# A nanobody against a CENP-V/GFA domain, edit by edit

A methionine on a β-strand, with a leucine nearby and lysine-bearing loops around it, marked the site explored here. The target was a CENP-V/GFA domain-containing protein from Pleosporales fungi, and the binder was a 116-residue nanobody. All structures and binding outcomes were computed, so experiments might tell a different story.

Target sequence: MAEGRCNCGGIKVSIPALPEKTMICYCSNCRRAGSTIGSLIYLLDKSEVNIKDPNGNLKSYKDSDTKSGKPITRQFCGNCGCPIATLISDDSPIVVLKSGLFEHIPAPADKSFAEEEPSWIKILEPGEKRM

Starting nanobody: EVQLVESGGGLVQAGGSLRLSCAASGSTISLYIVGWYRQAPGKQRVVVASIYPNDDIEYSNSVKGRFTISRDNAKNTVYLQMNSLKPEDTAVYYCWLLDTMNRRYWGQGTQVTVSS

Folding the sequences together gives this model.
């Protein structure tokens, strides 16, 4: 079992096991939501993700600013602002869980919206030496 | 088990069109992220187009405006309409589906060859 939390600790998240890799999404909404170059995420089944929110801090934003016009749901902590998860559609079993909630963050193996990756960034391949 | 079967590849003259199909079984494509990647001779596989459960679509810049991804949920089938084909589009095209454990499934691929 792997456990993570938002910055204030009011929301705690548990999953059966930490995945061996992440995905990074470079879309502009992921960039704005986390105030960084994108979002490192896990794609998990909703049934695997246990969110404990005893104080009712979890808030949802239905984001219609999508290319299709069909909304996604962005979940965040209303007390500290930390992004928690994204639900891509009501029908999909996928939850997009923010990997930064956990102490260990594995390297990304996949990219979404890769054409929006900043030119000054490089994700090292396995075995590549850091400069 | 999840199976993806591509069809519709072939030889075509530059400027021509092809429509690729990917029939899926063992999974429901509308619930997951699905798409196409291609591998040109001597090159690594690159993502061409993706469609998300909310119908958001992503294209690589090299195909934007020329290729259209779509799906038919009733037939559990993903399509790639390829117009204005160029010799640099020559590659094996693979359908893919991304499962909920960061698992990715691929088909066996279909060859597309664009002659000048």
């Amino acid at each position: 079992m792997a456990e993570g939390r938002c910055n204030c600790g009011g929301i705690k998240v548990s999953i059966p096991a930490l995945p061996e890799k992440t995905m990074i999404c470079y879309c502009s909404n992921c960039r704005r939501a986390g105030s960084t170059i994108g979002s490192l995420i896990y794609l998990l089944d909703k049934s695997e993700v246990n969110i404990k929110d005893p104080n009712g801090n979890l808030k949802s934003y239905k984001d219609s600013d999508t290319k299709s016009g069909k909304p996604i749901t962005r979940q965040f902590c209303g007390n500290c602002g930390c992004p928690i998860a994204t639900l891509i559609s009501d029908d999909s079993p996928i939850v997009v869980l923010k990997s930064g909630l956990f102490e260990h963050i594995p390297a990304p193996a996949d990219k979404s919206f890769a054409e929006e990756e900043p030119s000054w960034i490089k994700i090292l391949e396995p075995g590549e030496k850091r400069m | 088990e999840v199976q993806l079967v591509e069809s519709g590849g072939g030889l075509v003259q530059a400027g021509g069109s092809l429509r690729l199909s990917c029939a899926a079984s063992g999974s429901t494509i509308s619930l997951y992220i699905v798409g196409w990647y291609r591998q040109a001779p001597g090159k690594q596989r690159v993502v061409v187009a993706s469609i998300y459960p909310n119908d958001d679509i992503e294209y690589s810049n090299s195909v934007k405006g020329r290729f259209t991804i779509s799906r038919d949920n009733a037939k559990n089938t993903v399509y790639l309409q390829m117009n204005s084909l160029k010799p640099e589009d020559t590659a094996v095209y693979y359908c893919w589906l991304l499962d909920t454990m960061n698992r990715r499934y691929w088909g066996q691929g279909t060859q597309v060859t664009v002659s000048s």

Numbering runs sequentially along each chain, with no antibody scheme applied. Each mutant was compared with the parent sequence, meaning the best design up to that point. CDR1, CDR2 and CDR3 are the nanobody's binding loops.

## 1. Leu31Pro + Tyr32Gly

Leu31Pro + Tyr32Gly left predicted binding about unchanged. In CDR1, Leu31 had rested against target Asp91 and Pro93, with a backbone hydrogen bond to Ser92, while Tyr32 covered target Pro93 and Ile94. Proline gave up the bond but took over the tyrosine's partners, which may have offset the loss. Glycine only grazed target Leu43. Neither edit was kept.

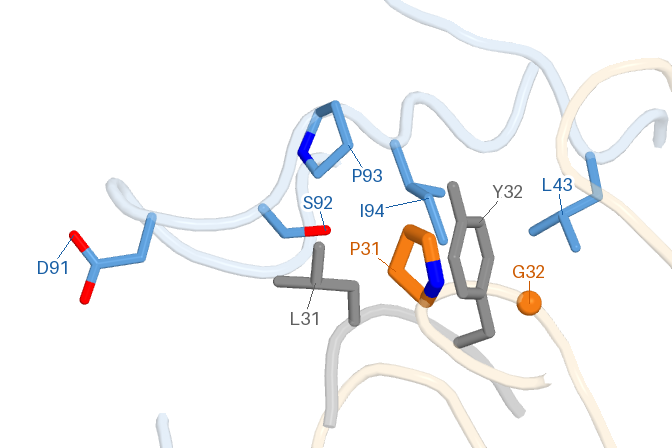
Leu31Pro + Tyr32Gly near target Leu43, Ser92, Pro93 and Ile94, with old side chains gray, new ones orange and target residues blue. The close-ups each come from a single predicted structure, whose polar contacts are dashed; the text follows the consensus of the predictions, so the two can differ.

## 2. Asn54Tyr

Asn54Tyr came out far behind in the prediction and was dropped. Asn54, in CDR2, had hydrogen-bonded to target Ser68 and the Lys70 backbone while nestling against Ile72 and Ile88. The mutant could not be placed reliably on the target, perhaps because a bulky ring did not fit where the small amide had.

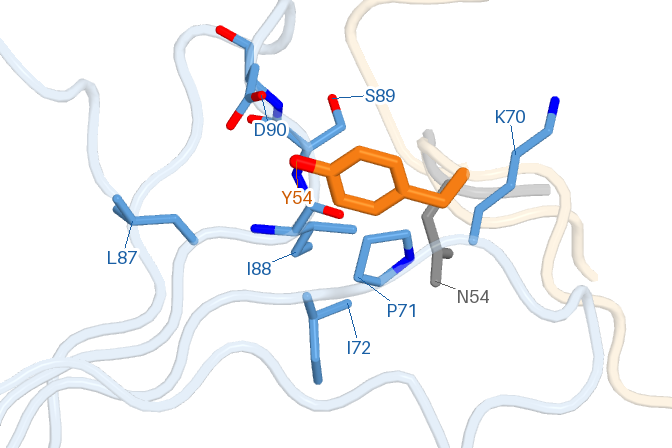
Asn54Tyr laid onto the earlier design's pose, near target Lys70, Ile72 and Ile88.

## 3. Tyr32Arg + Leu98Asn

The calculation disfavored Tyr32Arg + Leu98Asn. Arginine kept little of the tyrosine's contact with target Pro93 and Ile94. In CDR3, asparagine scarcely reached target Met23 and Leu43, against which Leu98 had packed. Both edits offered polar groups to nonpolar surfaces, so either could have been responsible, and both were discarded.

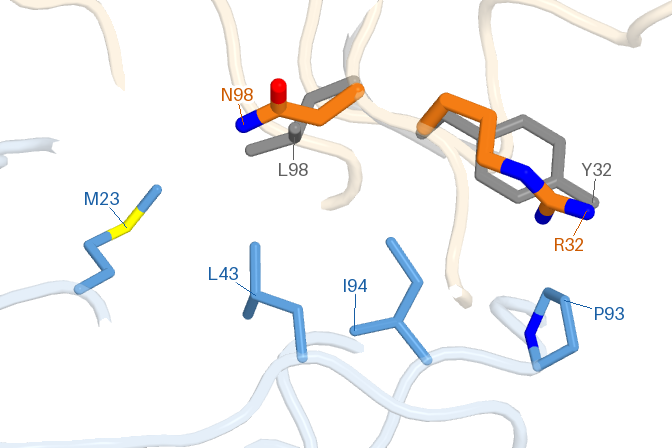
Tyr32Arg + Leu98Asn beside target Met23, Leu43, Pro93 and Ile94.

## 4. Leu31Phe

Leu31Phe was predicted to improve binding and entered the parent sequence. The ring retained leucine's contacts with target Asp91 and Pro93 and added packing against Ser92, with the backbone hydrogen bond intact. Farther away, binder Ile33 met target Met23, and binder Asn102 bonded to the backbone of target Ile41. The benefit may therefore have come partly from how the whole nanobody settled.

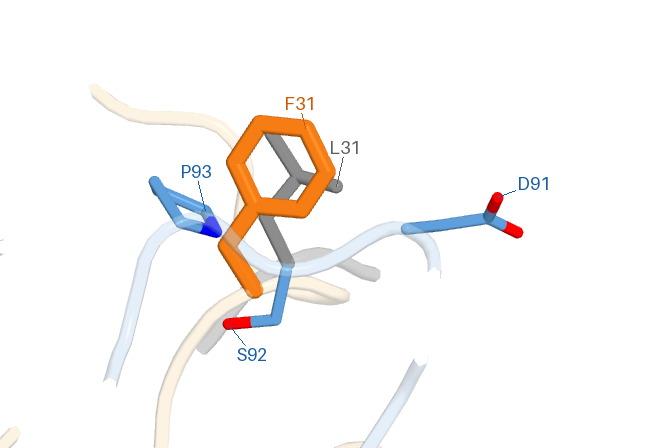
Leu31Phe against target Asp91, Ser92 and Pro93.

## 5. Tyr52Thr

Tyr52Thr fell behind in the prediction and was not retained. This CDR2 tyrosine had hydrogen-bonded to target Ser112 and leaned on Phe113, whereas threonine made no lasting contact. Threonine also has a hydroxyl, but it probably lacked the reach and broad face of the ring.

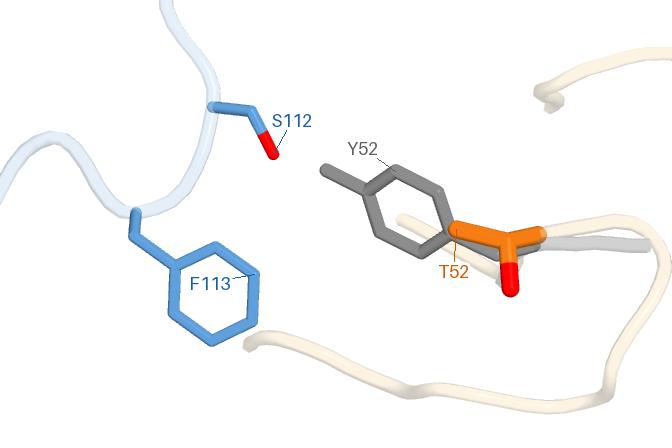
Tyr52Thr near target Ser112 and Phe113.

## 6. Tyr52Ile + Asn102Ser

Tyr52Ile + Asn102Ser was predicted to impair binding. Isoleucine touched target Ile88 instead of Ser112 and Phe113. In CDR3, Asn102 had bonded to the backbones of target Lys21, Ile41 and Leu43, but serine merely brushed Lys21. An amide can both donate and accept hydrogen bonds over a span that serine cannot match. The two losses could not be separated, and the parent sequence stood.

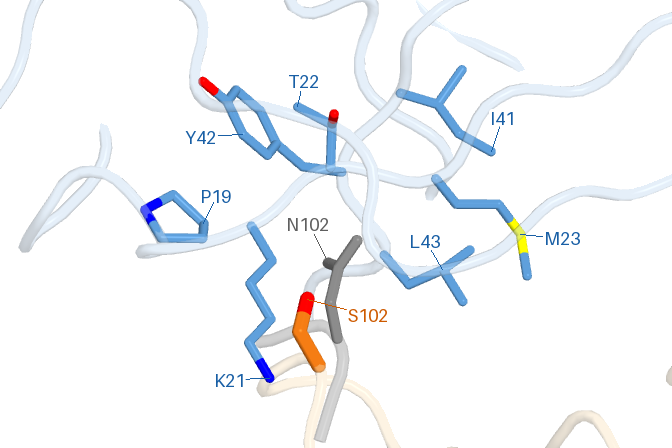
Asn102Ser among target Lys21, Ile41, Tyr42 and Leu43.

## 7. Leu98Phe

Leu98Phe came out level with the parent sequence in the calculation and was not adopted here. Phenylalanine met the same target residues as leucine: Met23, Leu43 and Asp110. Small gains and losses elsewhere in CDR3 may have cancelled out.

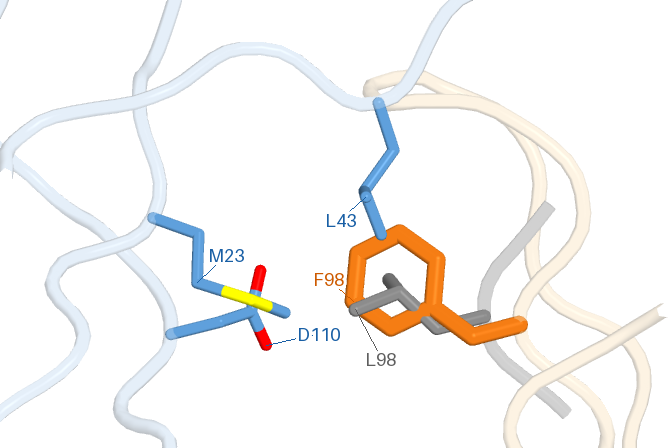
Leu98Phe against target Met23, Leu43 and Asp110.

## 8. Leu98Phe + Arg104Ser

The calculation favored Leu98Phe + Arg104Ser, and both edits were carried forward. Phe98 again kept leucine's partners, and binder Trp96 gained contact with target Met23. In CDR3, Arg104 had formed a salt bridge with target Asp110, while serine lay only loosely near Asp110 and Lys21.

Since Leu98Phe alone had been neutral, the gain pointed to Arg104Ser, at least alongside Phe98. An exposed salt bridge can be worth little because water competes for both charges, and removing the long arginine may have let its neighbors settle.

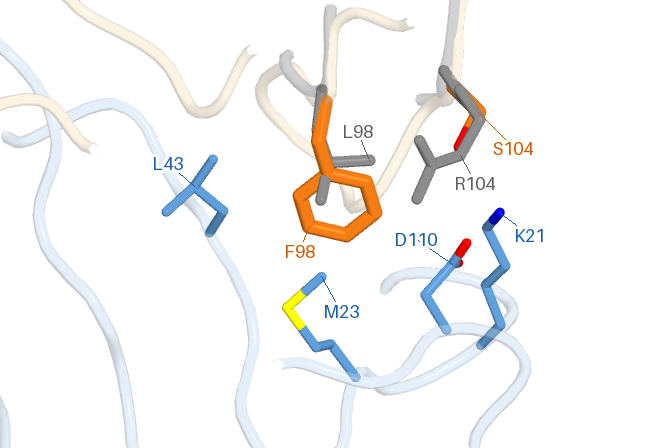
Leu98Phe + Arg104Ser near target Lys21, Met23, Leu43 and Asp110.

## 9. Met101Gln + Asn102Thr

Met101Gln + Asn102Thr was strongly disfavored by the calculation and rejected. In CDR3, glutamine preserved methionine's contact with target Pro19 and its backbone pairing with Leu43. Threonine, however, lost the asparagine's bonds to the backbones of target Lys21, Ile41 and Leu43, along with its packing against Pro19, Lys21 and Tyr42. That made position 102 the likelier cause, although it was not edited alone.

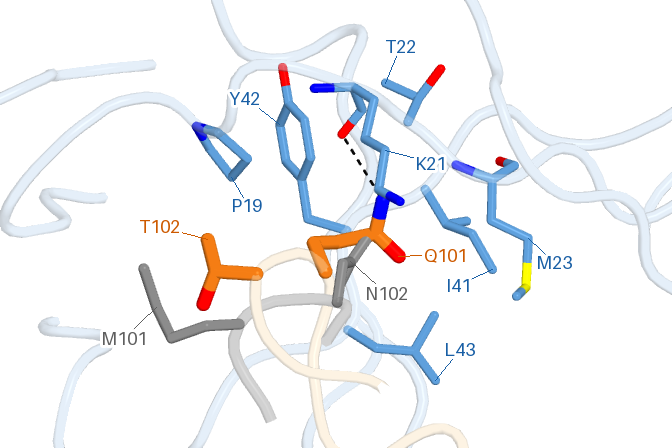
Met101Gln + Asn102Thr near target Pro19, Lys21, Ile41 and Leu43, with the old binder laid onto the new pose.

## 10. Tyr32Gly

Tyr32Gly came out behind in the prediction, leaving the parent sequence as it was. The tyrosine's contact with target Ile94 gave way to a faint approach to Leu43. Binder Phe31 picked up Ile94 but lost its packing and backbone bond with target Ser92. In this setting, removing the ring may have loosened CDR1.

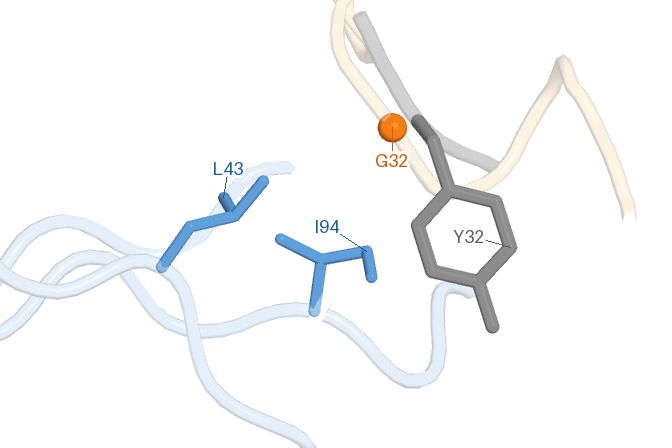
Tyr32Gly near target Leu43 and Ile94.

## 11. Met101Ile + Asn102Ile

Met101Ile + Asn102Ile was predicted to impair binding severely and was discarded. No dependable binding pose emerged to replace the one in which these residues had engaged target Pro19 and the backbone around Leu43. Isoleucine's side chain cannot hydrogen-bond, so it plausibly failed as a substitute for Asn102, though branching at position 101 could also have contributed.

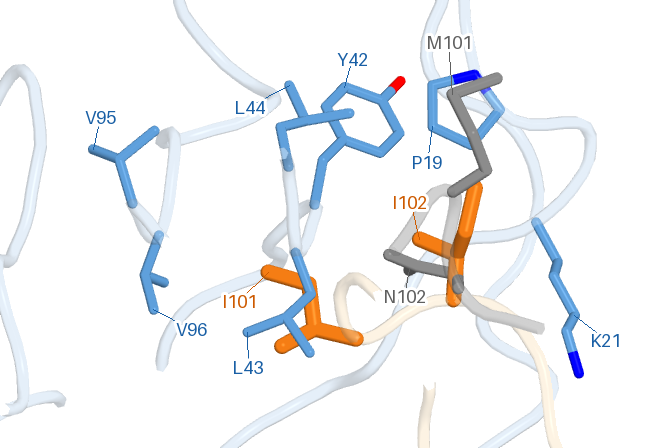
Met101Ile + Asn102Ile laid onto the earlier design's pose, near target Pro19, Lys21, Tyr42 and Leu43.

## 12. Phe98Met

The calculation disfavored Phe98Met, so phenylalanine stayed. Methionine still reached target Met23 and Asp110 but let go of Leu43, and binder Asn102 lost contact with target Tyr42. Leucine and phenylalanine had both spanned Met23 and Leu43, suggesting that shape mattered here as well as hydrophobicity.

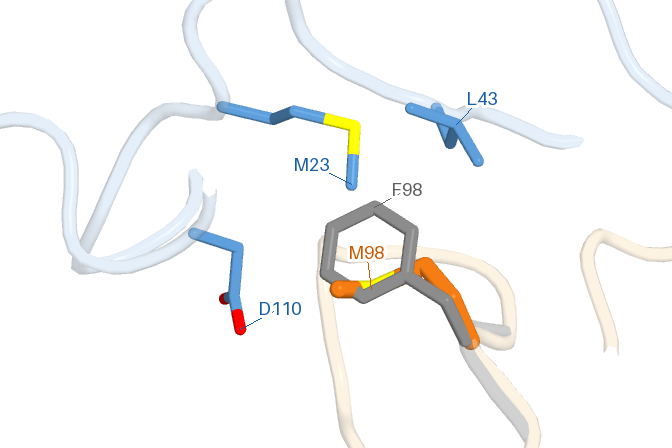
Phe98Met beside target Met23, Leu43 and Asp110.

## 13. Tyr32Gly + Asp99Leu

Tyr32Gly + Asp99Leu came out ahead in the prediction and became the parent sequence. Glycine again gave up target Ile94, and binder Ser60, in the framework, gained a hydrogen bond to target Glu115. Position 99, in CDR3, only skimmed target Leu43 as either aspartate or leucine.

Because Tyr32Gly alone had fallen behind, Asp99Leu appeared responsible, at least in combination with glycine. Its direct contacts did not explain why. Removing a charge beside a nonpolar surface was one possibility.

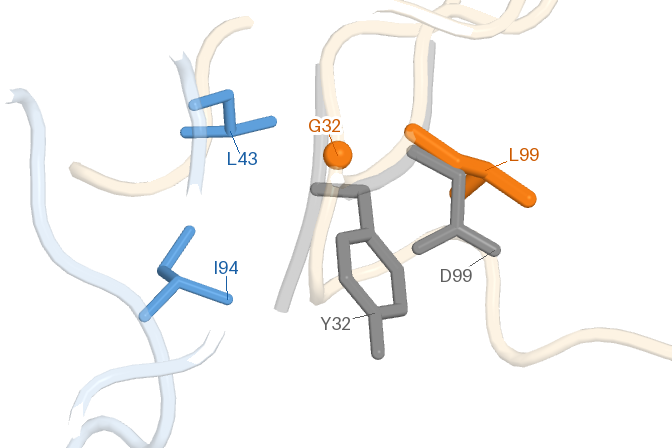
Tyr32Gly + Asp99Leu near target Leu43 and Ile94.

## 14. Ile57Glu

Ile57Glu made no appreciable difference to predicted binding and was left out. Both side chains at this CDR2 position stayed at the fringe of target Lys67. Glutamate formed no salt bridge with it, a reminder that opposite charges need suitable geometry to pair.

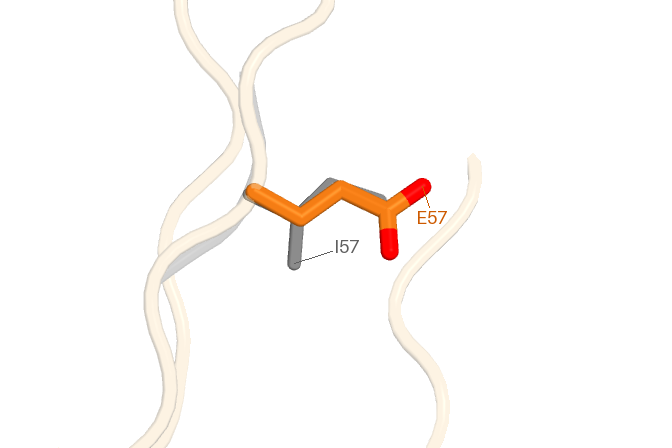
Ile57Glu, with no target residue close enough to be drawn.

## 15. Phe31Met + Ile57Trp

The calculation favored neither Phe31Met + Ile57Trp nor the parent sequence, which was retained. Methionine kept the ring's contact with target Pro93 and added Ile94, while tryptophan lay against target Lys67, which isoleucine had hardly reached. Lost contacts between binder Asp55 and target Lys70, and between binder Ser104 and target Asp110, may have balanced these additions.

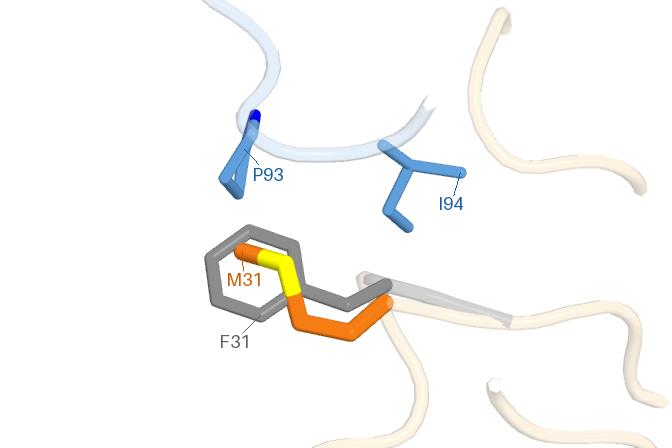
Phe31Met beside target Pro93 and Ile94.

## 16. Asn54Leu + Asp56Glu

Asn54Leu + Asp56Glu was predicted to impair binding and was set aside. In CDR2, leucine packed against target Lys70, Ile72 and Ile88, but the backbone bond from position 54 to target Ser68 disappeared. Glutamate still touched target Lys67 yet lost the aspartate's hydrogen bonds to Lys67 and Ser68. Binder Asp55 also lost its salt bridge to target Lys70. Extra packing apparently could not replace this polar network, whichever edit had disrupted it.

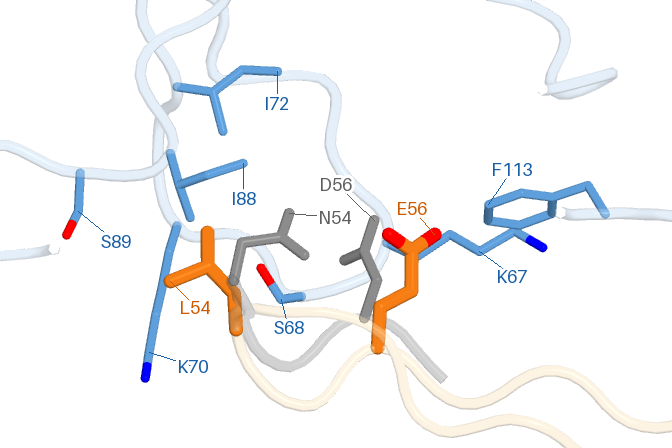
Asn54Leu + Asp56Glu near target Lys67, Ser68, Lys70, Ile72 and Ile88.

## 17. Phe31Leu

Phe31Leu left the prediction essentially unchanged, and Phe31 was kept. Both residues rested against target Pro93. By then the ring no longer engaged target Asp91 or Ser92, which may explain why its earlier advantage had faded.

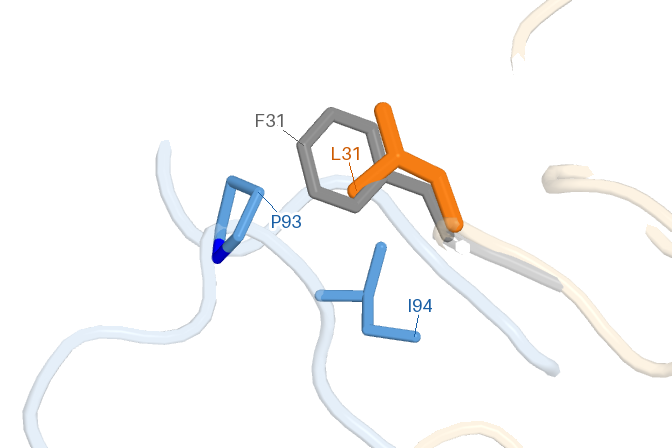
Phe31Leu near target Pro93 and Ile94.

## What the predictions favor against this target

The best design came from mutant 13 and carried Leu31Phe + Tyr32Gly + Leu98Phe + Asp99Leu + Arg104Ser. It came out far ahead of the start in the prediction, with a confidently modelled interface.

Final nanobody: EVQLVESGGGLVQAGGSLRLSCAASGSTISFGIVGWYRQAPGKQRVVVASIYPNDDIEYSNSVKGRFTISRDNAKNTVYLQMNSLKPEDTAVYYCWLFLTMNRSYWGQGTQVTVSS

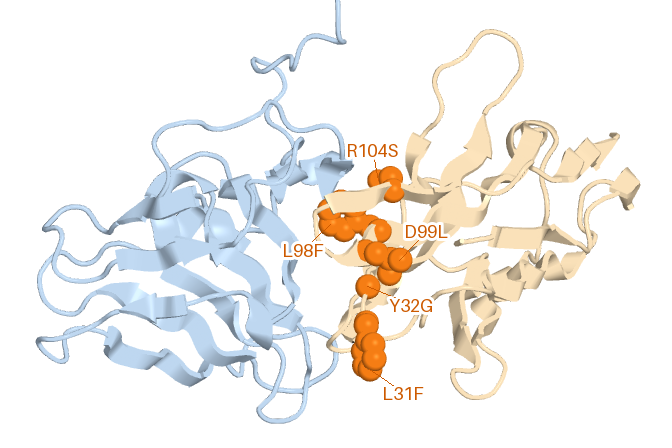
The whole final complex, with the target pale blue, the binder pale orange and side chains that differ from the start as orange spheres.

In CDR3, the predictions favored a hydrophobic residue at binder position 98, phenylalanine or leucine, spanning target Met23 and Leu43. Beside it, Met101 paired with the target backbone, and the Asn102 amide bonded to the backbones of target Lys21, Ile41 and Leu43. Leucine at 99 and serine at 104 were preferred to the original charged residues in the combinations tried.

In CDR2, they favored Tyr52 against target Ser112 and Phe113, and the short polar Asn54, Asp55 and Asp56 along the target loop from Lys67 to Lys70. Binder Glu58, Ser60 and Asn61 extended the interface to target Phe113, Ala114 and Glu115, but were never edited. Position 57 was tolerant, position 31 accepted several nonpolar residues against target Pro93, and the value of glycine at 32 depended on accompanying edits.

The predictions argued against bulk at binder position 54, smaller residues at 52, and methionine or a polar residue at 98. Above all, they favored keeping Asn54 and Asn102, since every mutant that replaced either came out behind.